Biochemist: Our target is a GCN5-related N-acetyltransferase from Rhodospirillales, possibly a single domain of it.

Its sequence is: MIAPNPWRAMTAQDLALTYPLGEEIHSGFPESPAVQPERLALFPAGCRVAEDAKGTLLGYCISHPGVSGRPPALDSLLGGLPAGADCLYIHDVCLRREARGQGLVGLLLGALADLARDHGLGALALTAVGGADGVWRRHGFTDQPIDAALRAKLASYRGIALPMVRRL

The starting 81-residue minibinder is: MSKEEIEKIKKELEEAKKLREKYEKIFKKLKAELKKVKEKNPDPNSKEVQEAASKLKNHYMEMIYAVLDIYEKIRKLRAAQ

Predicted structure:
Amino acid sequence: MIAPNPWRAMTAQDLALTYPLGEEIHSGFPESPAVQPERLALFPAGCRVAEDAKGTLLGYCISHPGVSGRPPALDSLLGGLPAGADCLYIHDVCLRREARGQGLVGLLLGALADLARDHGLGALALTAVGGADGVWRRHGFTDQPIDAALRAKLASYRGIALPMVRRL
Amino acid sequence: MSKEEIEKIKKELEEAKKLREKYEKIFKKLKAELKKVKEKNPDPNSKEVQEAASKLKNHYMEMIYAVLDIYEKIRKLRAAQ
């Protein structure tokens, strides 16, 4: 059973569960075990977990301030938050199959929009992989223009990668 | 913060980065070990699988805290300059 607002702040202890879930759900996009702890250290407000009423992990989100059109390379450490951030970059949204289609993404995006506004960030941005672009289009994301610098960065993404943005 | 304190934190930061790399190598090794144990013990509730999974989890928690320590030191250095 899913609570009315299942999203809460991620803790370091949650990483023991979110990392293996990400490996399970994103099996074609492996990440170093250091990435999630770094993101949590850099911007805890953008890191959230979803739980059912019994406290069972349903999914997680990792986001941080970013520069529109300049996503980080896949499987990379940021080293620090970028100067001149103008968007909240959604690095990862991961849901168990049984948790999908229940409005969790919509609730998350509402909270992330509020977070972005609180930090003076004018957009949500992400890079859709694995055919996920339809989900994001239903939530108001549109294609981001791809210049030469962005195209070079997208080479680190295996397969088709679609940068998308939602203005706030 | 003194010049001496800044240099001490810089040294500690380099050692913390090396520790993270060491823990990542150990993590890969324990992950491979867990895979082998699961292959020999298909029951996920077996003592062997649970022990290997717990070892991997405990090691990952150590790695998490090493990463957090790196960023605490970076934060201190940025505040000093």

Where do they meet?

Structural biologist: Mainly on the target's A12 to E23 and S32 to L42, a largely helical surface mixing nonpolar residues with glutamates. The binder's second helix lies across it, while the first contributes E24, F27 and K31. All structures and binding effects here are computed, not measured, and may be mistaken.

Biochemist: As a first step, would the binder's I9T variant bind the target better or worse than the starting design?

Structural biologist: Neither; the prediction is about the same. From this first-helix position, both isoleucine and threonine lack lasting contact with the target. The baseline, our best design so far, keeps I9.

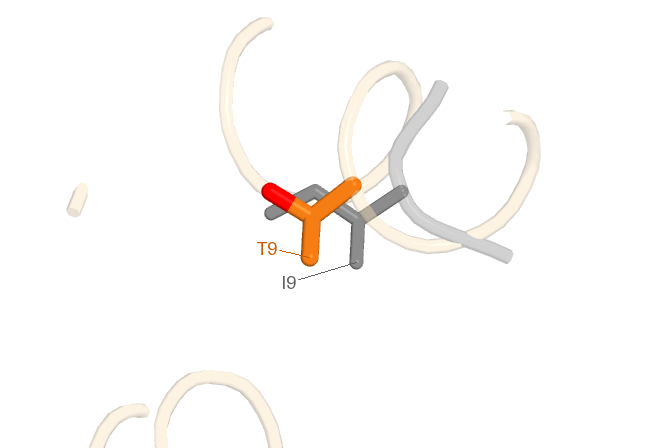
I9T, with the old side chain gray and the new one orange; target residues, blue in close-ups, are too distant to appear. Each close-up shows one of several predicted models, with close polar atoms joined by dashes; the text counts only contacts that most of the models share.

Biochemist: Is binding gained or reduced with K57L, in the second helix?

Structural biologist: Reduced, in the prediction, so K57 stays. Both side chains rest on target A16. Nearby, binder M61 gains contact with A16, and Y60 loses its hydrogen bond to the target's P33 backbone. These shifts don't clearly explain the loss.

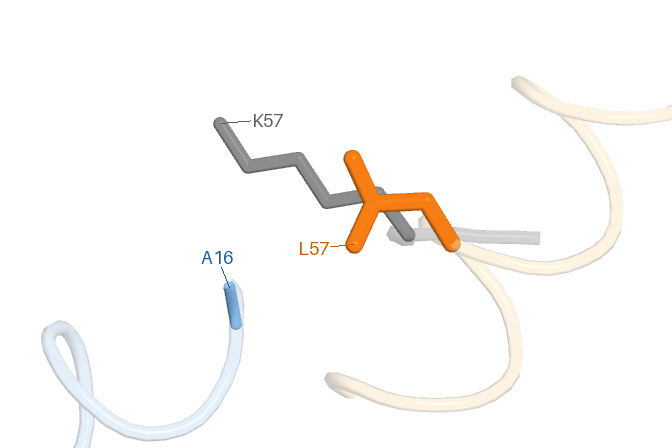
K57L beside target A16.

Biochemist: Does the Y60F variant bind less well than the baseline?

Structural biologist: Yes, it's predicted to, so we keep Y60. Tyrosine lies against target L15, A16, Y19 and P33. Phenylalanine lacks the hydroxyl that bonds to the P33 backbone and also loses touch with L15; either could matter.

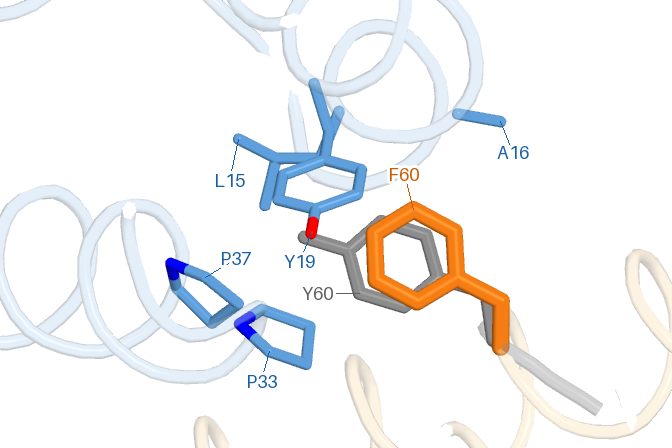
Y60F among target L15, A16, Y19 and P33.

Biochemist: Does Y65I reduce affinity?

Structural biologist: Yes, predicted affinity falls, and Y65 stays. The tyrosine hydrogen-bonds to target Q13, whereas the shorter, nonpolar isoleucine makes no lasting contact. Losing that bond is the likely cost.

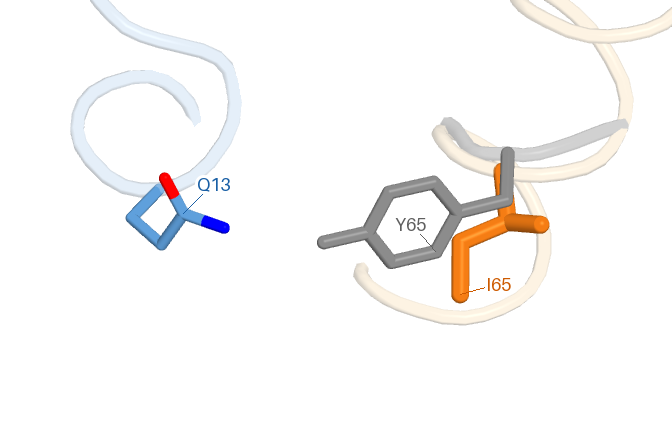
Y65I beside target Q13.

Biochemist: Would the R75K variant bind better or worse?

Structural biologist: About the same, as modelled, so R75 remains. Both positive side chains only graze target A41, presumably leaving little to gain or lose.

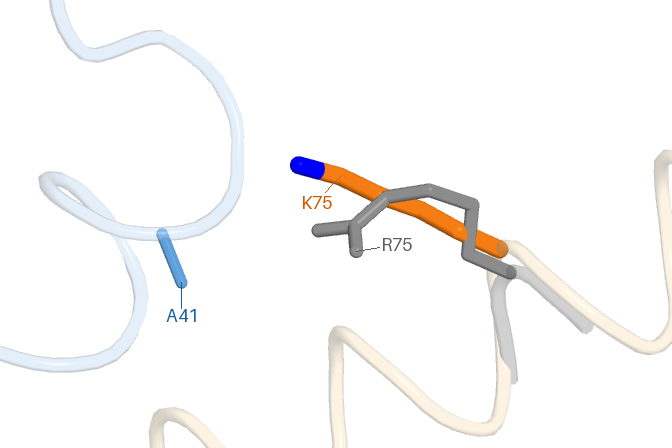
R75K near target A41.

Biochemist: Do we gain or lose binding with M63I?

Structural biologist: We gain, by prediction, and this becomes the baseline. Methionine touches target P33 and A34; isoleucine touches only P33, while binder V67 picks up A34. The stiffer, branched side chain may seat the helix better, even though binder Y60 loses its hydrogen bond to P33.

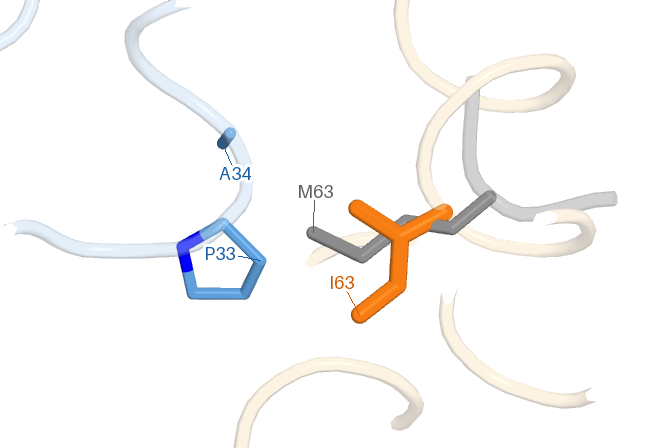
M63I beside target P33 and A34.

Biochemist: With I64V added, does it bind less well?

Structural biologist: No, it's predicted to bind better, so V64 joins the baseline. Valine keeps isoleucine's contacts with target L15 and P37 using one carbon fewer. Binder M61 reaches target A16, while binder E24 loses its hydrogen bond to target S32. Slightly less bulk may let the surfaces settle together.

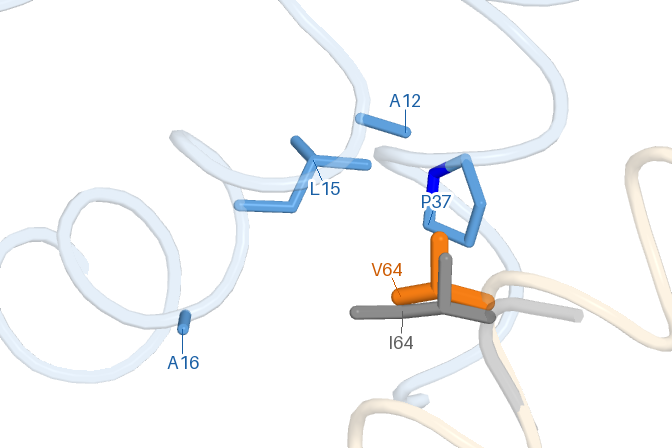
I64V among target A12, L15, A16 and P37.

Biochemist: Does V67A lower affinity?

Structural biologist: Yes, computed affinity drops, so V67 stays. Valine spans target A34, P37 and E38, but alanine reaches only P37. A lone methyl group seems too small to cover this patch.

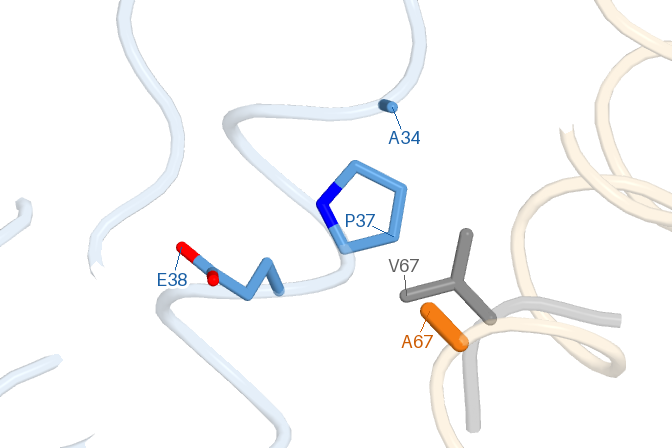
V67A facing target A34, P37 and E38.

Biochemist: Would a Y60F variant of the current baseline bind better or worse?

Structural biologist: Neither; this time the prediction is about level, and Y60 stays. Both rings contact target L15, A16, Y19 and P33, and binder E24 regains its bond to target S32. This baseline already lacks the tyrosine's hydrogen bond, and L15 contact survives, which may explain why the same mutation is now tolerated.

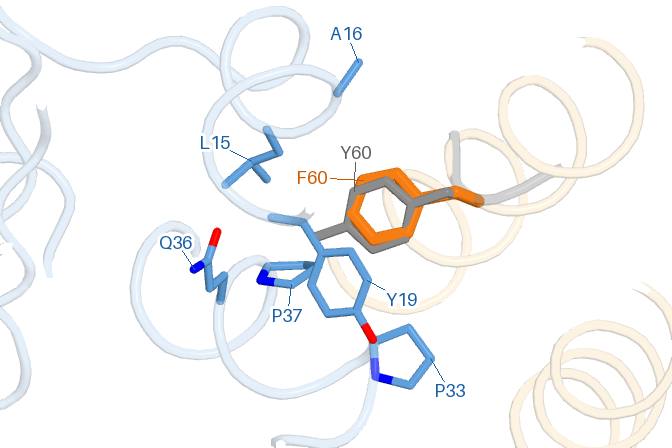
Y60F with target L15, A16, Y19, P33, Q36 and P37.

Biochemist: Is binding gained or reduced with F27L, in the first helix?

Structural biologist: Neither; predicted binding is essentially unchanged, so we keep F27. Leucine meets the same target residues, Y19 and P33, suggesting that a ring isn't essential. Among other shifts, binder Y60 and R78 gain hydrogen bonds to the target backbone, while Y60 leaves target A16.

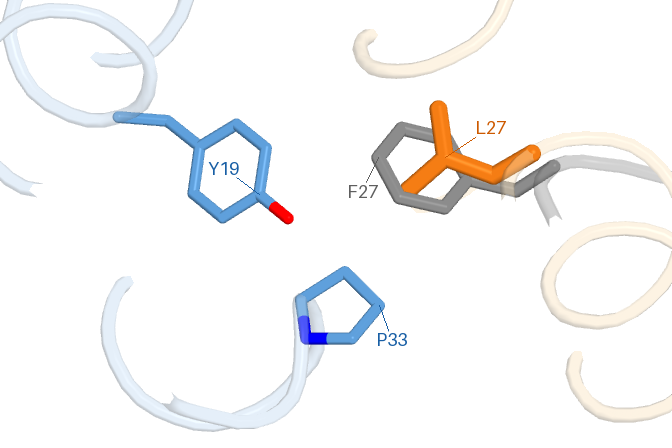
F27L beside target Y19 and P33.

Biochemist: Does a variant combining Y60F, L68F and Y71Q bind less well?

Structural biologist: No, it's expected to bind better, and all three enter the baseline. F60 keeps the tyrosine's contacts. Where L68 touches only target A41, F68 also reaches A12 and P37. Q71 gives up the tyrosine's hydrogen bond to target E38 but still lies against E38, A41 and L42. Binder E24 also recovers its bond to target S32. The wider nonpolar coverage at 68 is a plausible help, but this step can't apportion the credit.

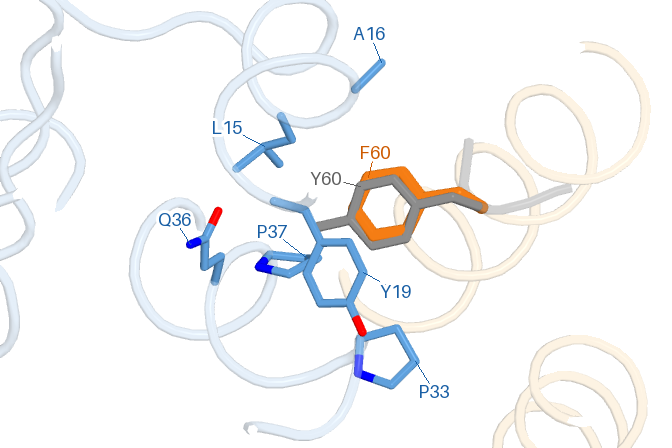
Y60F surrounded by target L15, A16, Y19 and P33.

Biochemist: Do F60I, V64L and F68L together reduce affinity?

Structural biologist: Yes, predicted affinity falls sharply, and none is kept. I60 holds target Y19 and adds P20, but loses L15, A16 and P33. L64 adds target A12, while L68 loses A12 and P37 and merely brushes A41. Binder Y65 also loses its bond to target Q13. Removing both rings while enlarging the residue between them probably spoils the fit.

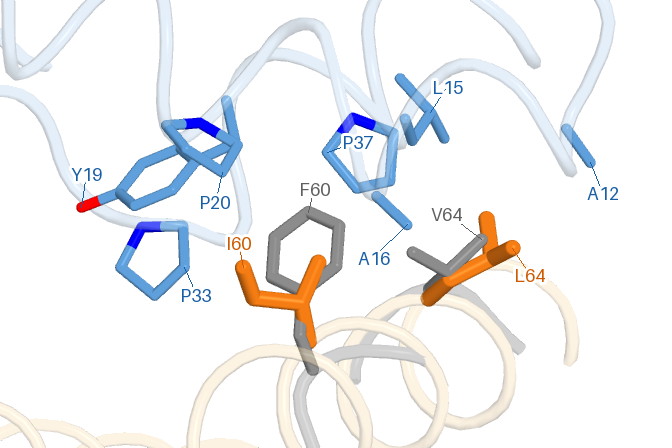
F60I and V64L with target A12, L15, A16, Y19, P20, P33 and P37.

Biochemist: Is binding gained or reduced with K57F, Q71F and R78T?

Structural biologist: Greatly reduced, according to the prediction, so the baseline stands. F57 still meets target A16, F71 adds G79 to the glutamine's contacts, and T78 loses arginine's glancing contact with the target's G79 to L81 loop. The contacts don't explain so large a drop. Losing two positive charges near target glutamates might contribute.

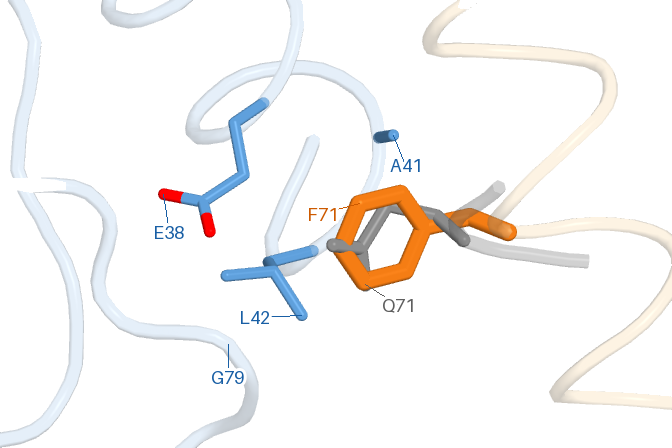
Q71F among target E38, A41, L42 and G79.

Biochemist: Does the variant with I63Q, F68L and I74V bind less well?

Structural biologist: Yes, modelled binding is weaker, so none carries forward. Q63 keeps target P33 but loses A34, and L68 keeps A41 but loses A12 and P37. Position 74 skims target G79 either way. Thinner nonpolar packing is a likely cause, though no mutation is isolated.

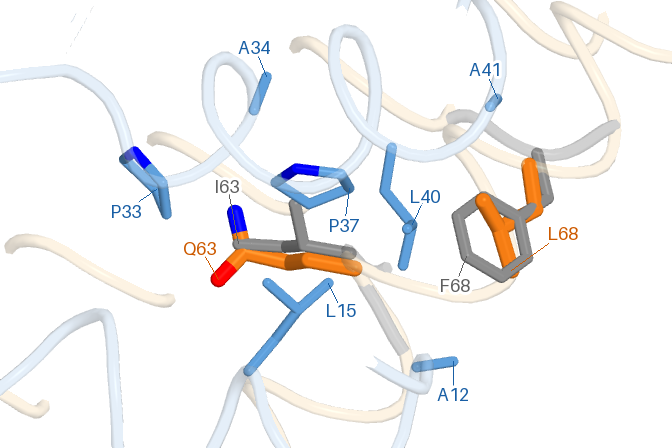
F68L and I63Q with target A12, P33, A34, P37 and A41.

Biochemist: Do F60W, I63M and V64A lower affinity?

Structural biologist: Yes, the predicted loss is large, and the baseline holds. W60 adds target P37, but M63 loses target A34, A64 loses target L15, and binder Y65 no longer bonds to Q13. A bigger ring beside a smaller neighbour may shift the helix, though the individual effects are unresolved.

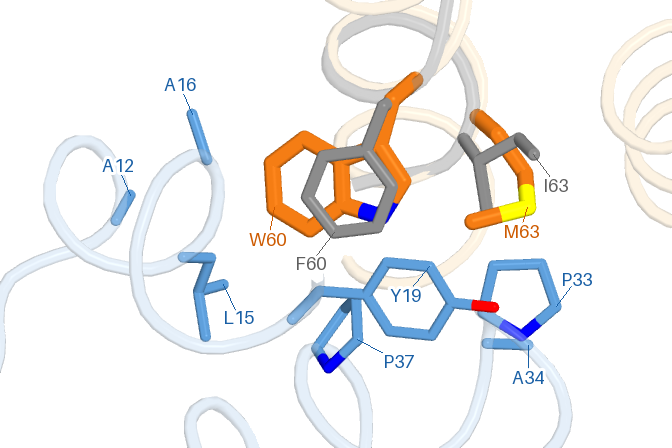
F60W and I63M with target L15, A16, Y19, P33, A34 and P37.

Biochemist: Would the V67E variant bind better or worse?

Structural biologist: Worse, as computed, so V67 remains. Glutamate keeps target P37 and E38 but loses A34, and its negative charge sits close to E38, which probably repels it. Binder Q71 also loses contact with E38.

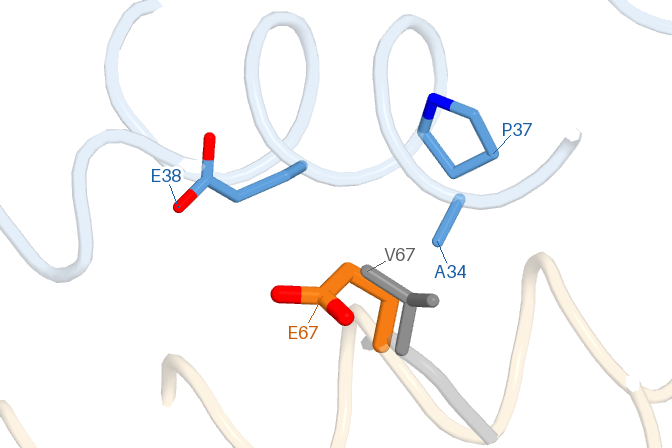
V67E facing target A34, P37 and E38.

Biochemist: Do we gain or lose binding with K31R?

Structural biologist: Neither; predicted binding holds steady, and K31 stays. Both residues form a salt bridge with target E23. Arginine adds a hydrogen bond to target Y19 without evident benefit.

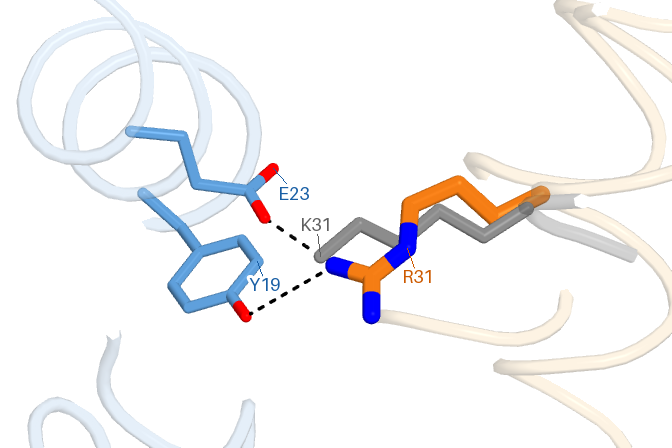
K31R beside target Y19 and E23.

Biochemist: Which design comes out best overall?

Structural biologist: The one carrying Y60F, M63I, I64V, L68F and Y71Q. It is predicted to bind far better than the start, with a confidently modelled interface.

Its sequence is: MSKEEIEKIKKELEEAKKLREKYEKIFKKLKAELKKVKEKNPDPNSKEVQEAASKLKNHFMEIVYAVFDIQEKIRKLRAAQ

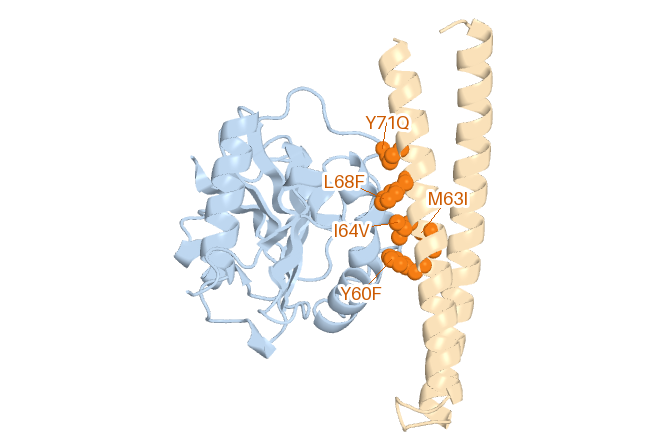
The final complex, with the target pale blue, the binder pale orange and side chains that differ from the start as orange spheres.

Biochemist: So what does this target want from a binder?

Structural biologist: The predictions favor a closely fitted nonpolar face on the binder's second helix. That means phenylalanine or tyrosine at 60 against target L15, A16, Y19 and P33, and compact, branched I63, V64 and V67 over target L15, P33, A34 and P37. F68 and Q71 extend that face toward target A41 and L42, and are supported as a set with F60.

Around this core, the favored design keeps Y65 for its bond to target Q13, lysine at 57, a positive residue at 31 opposite target E23, and phenylalanine or leucine at 27. The predictions argue against alanine or negative charge at 67, leucine at 57 and isoleucine at 65. They also disfavor the combinations that remove the rings at 60 or 68, resize V64, or put phenylalanines at 57 and 71. Fit appears to matter more than bulk or extra hydrogen bonds.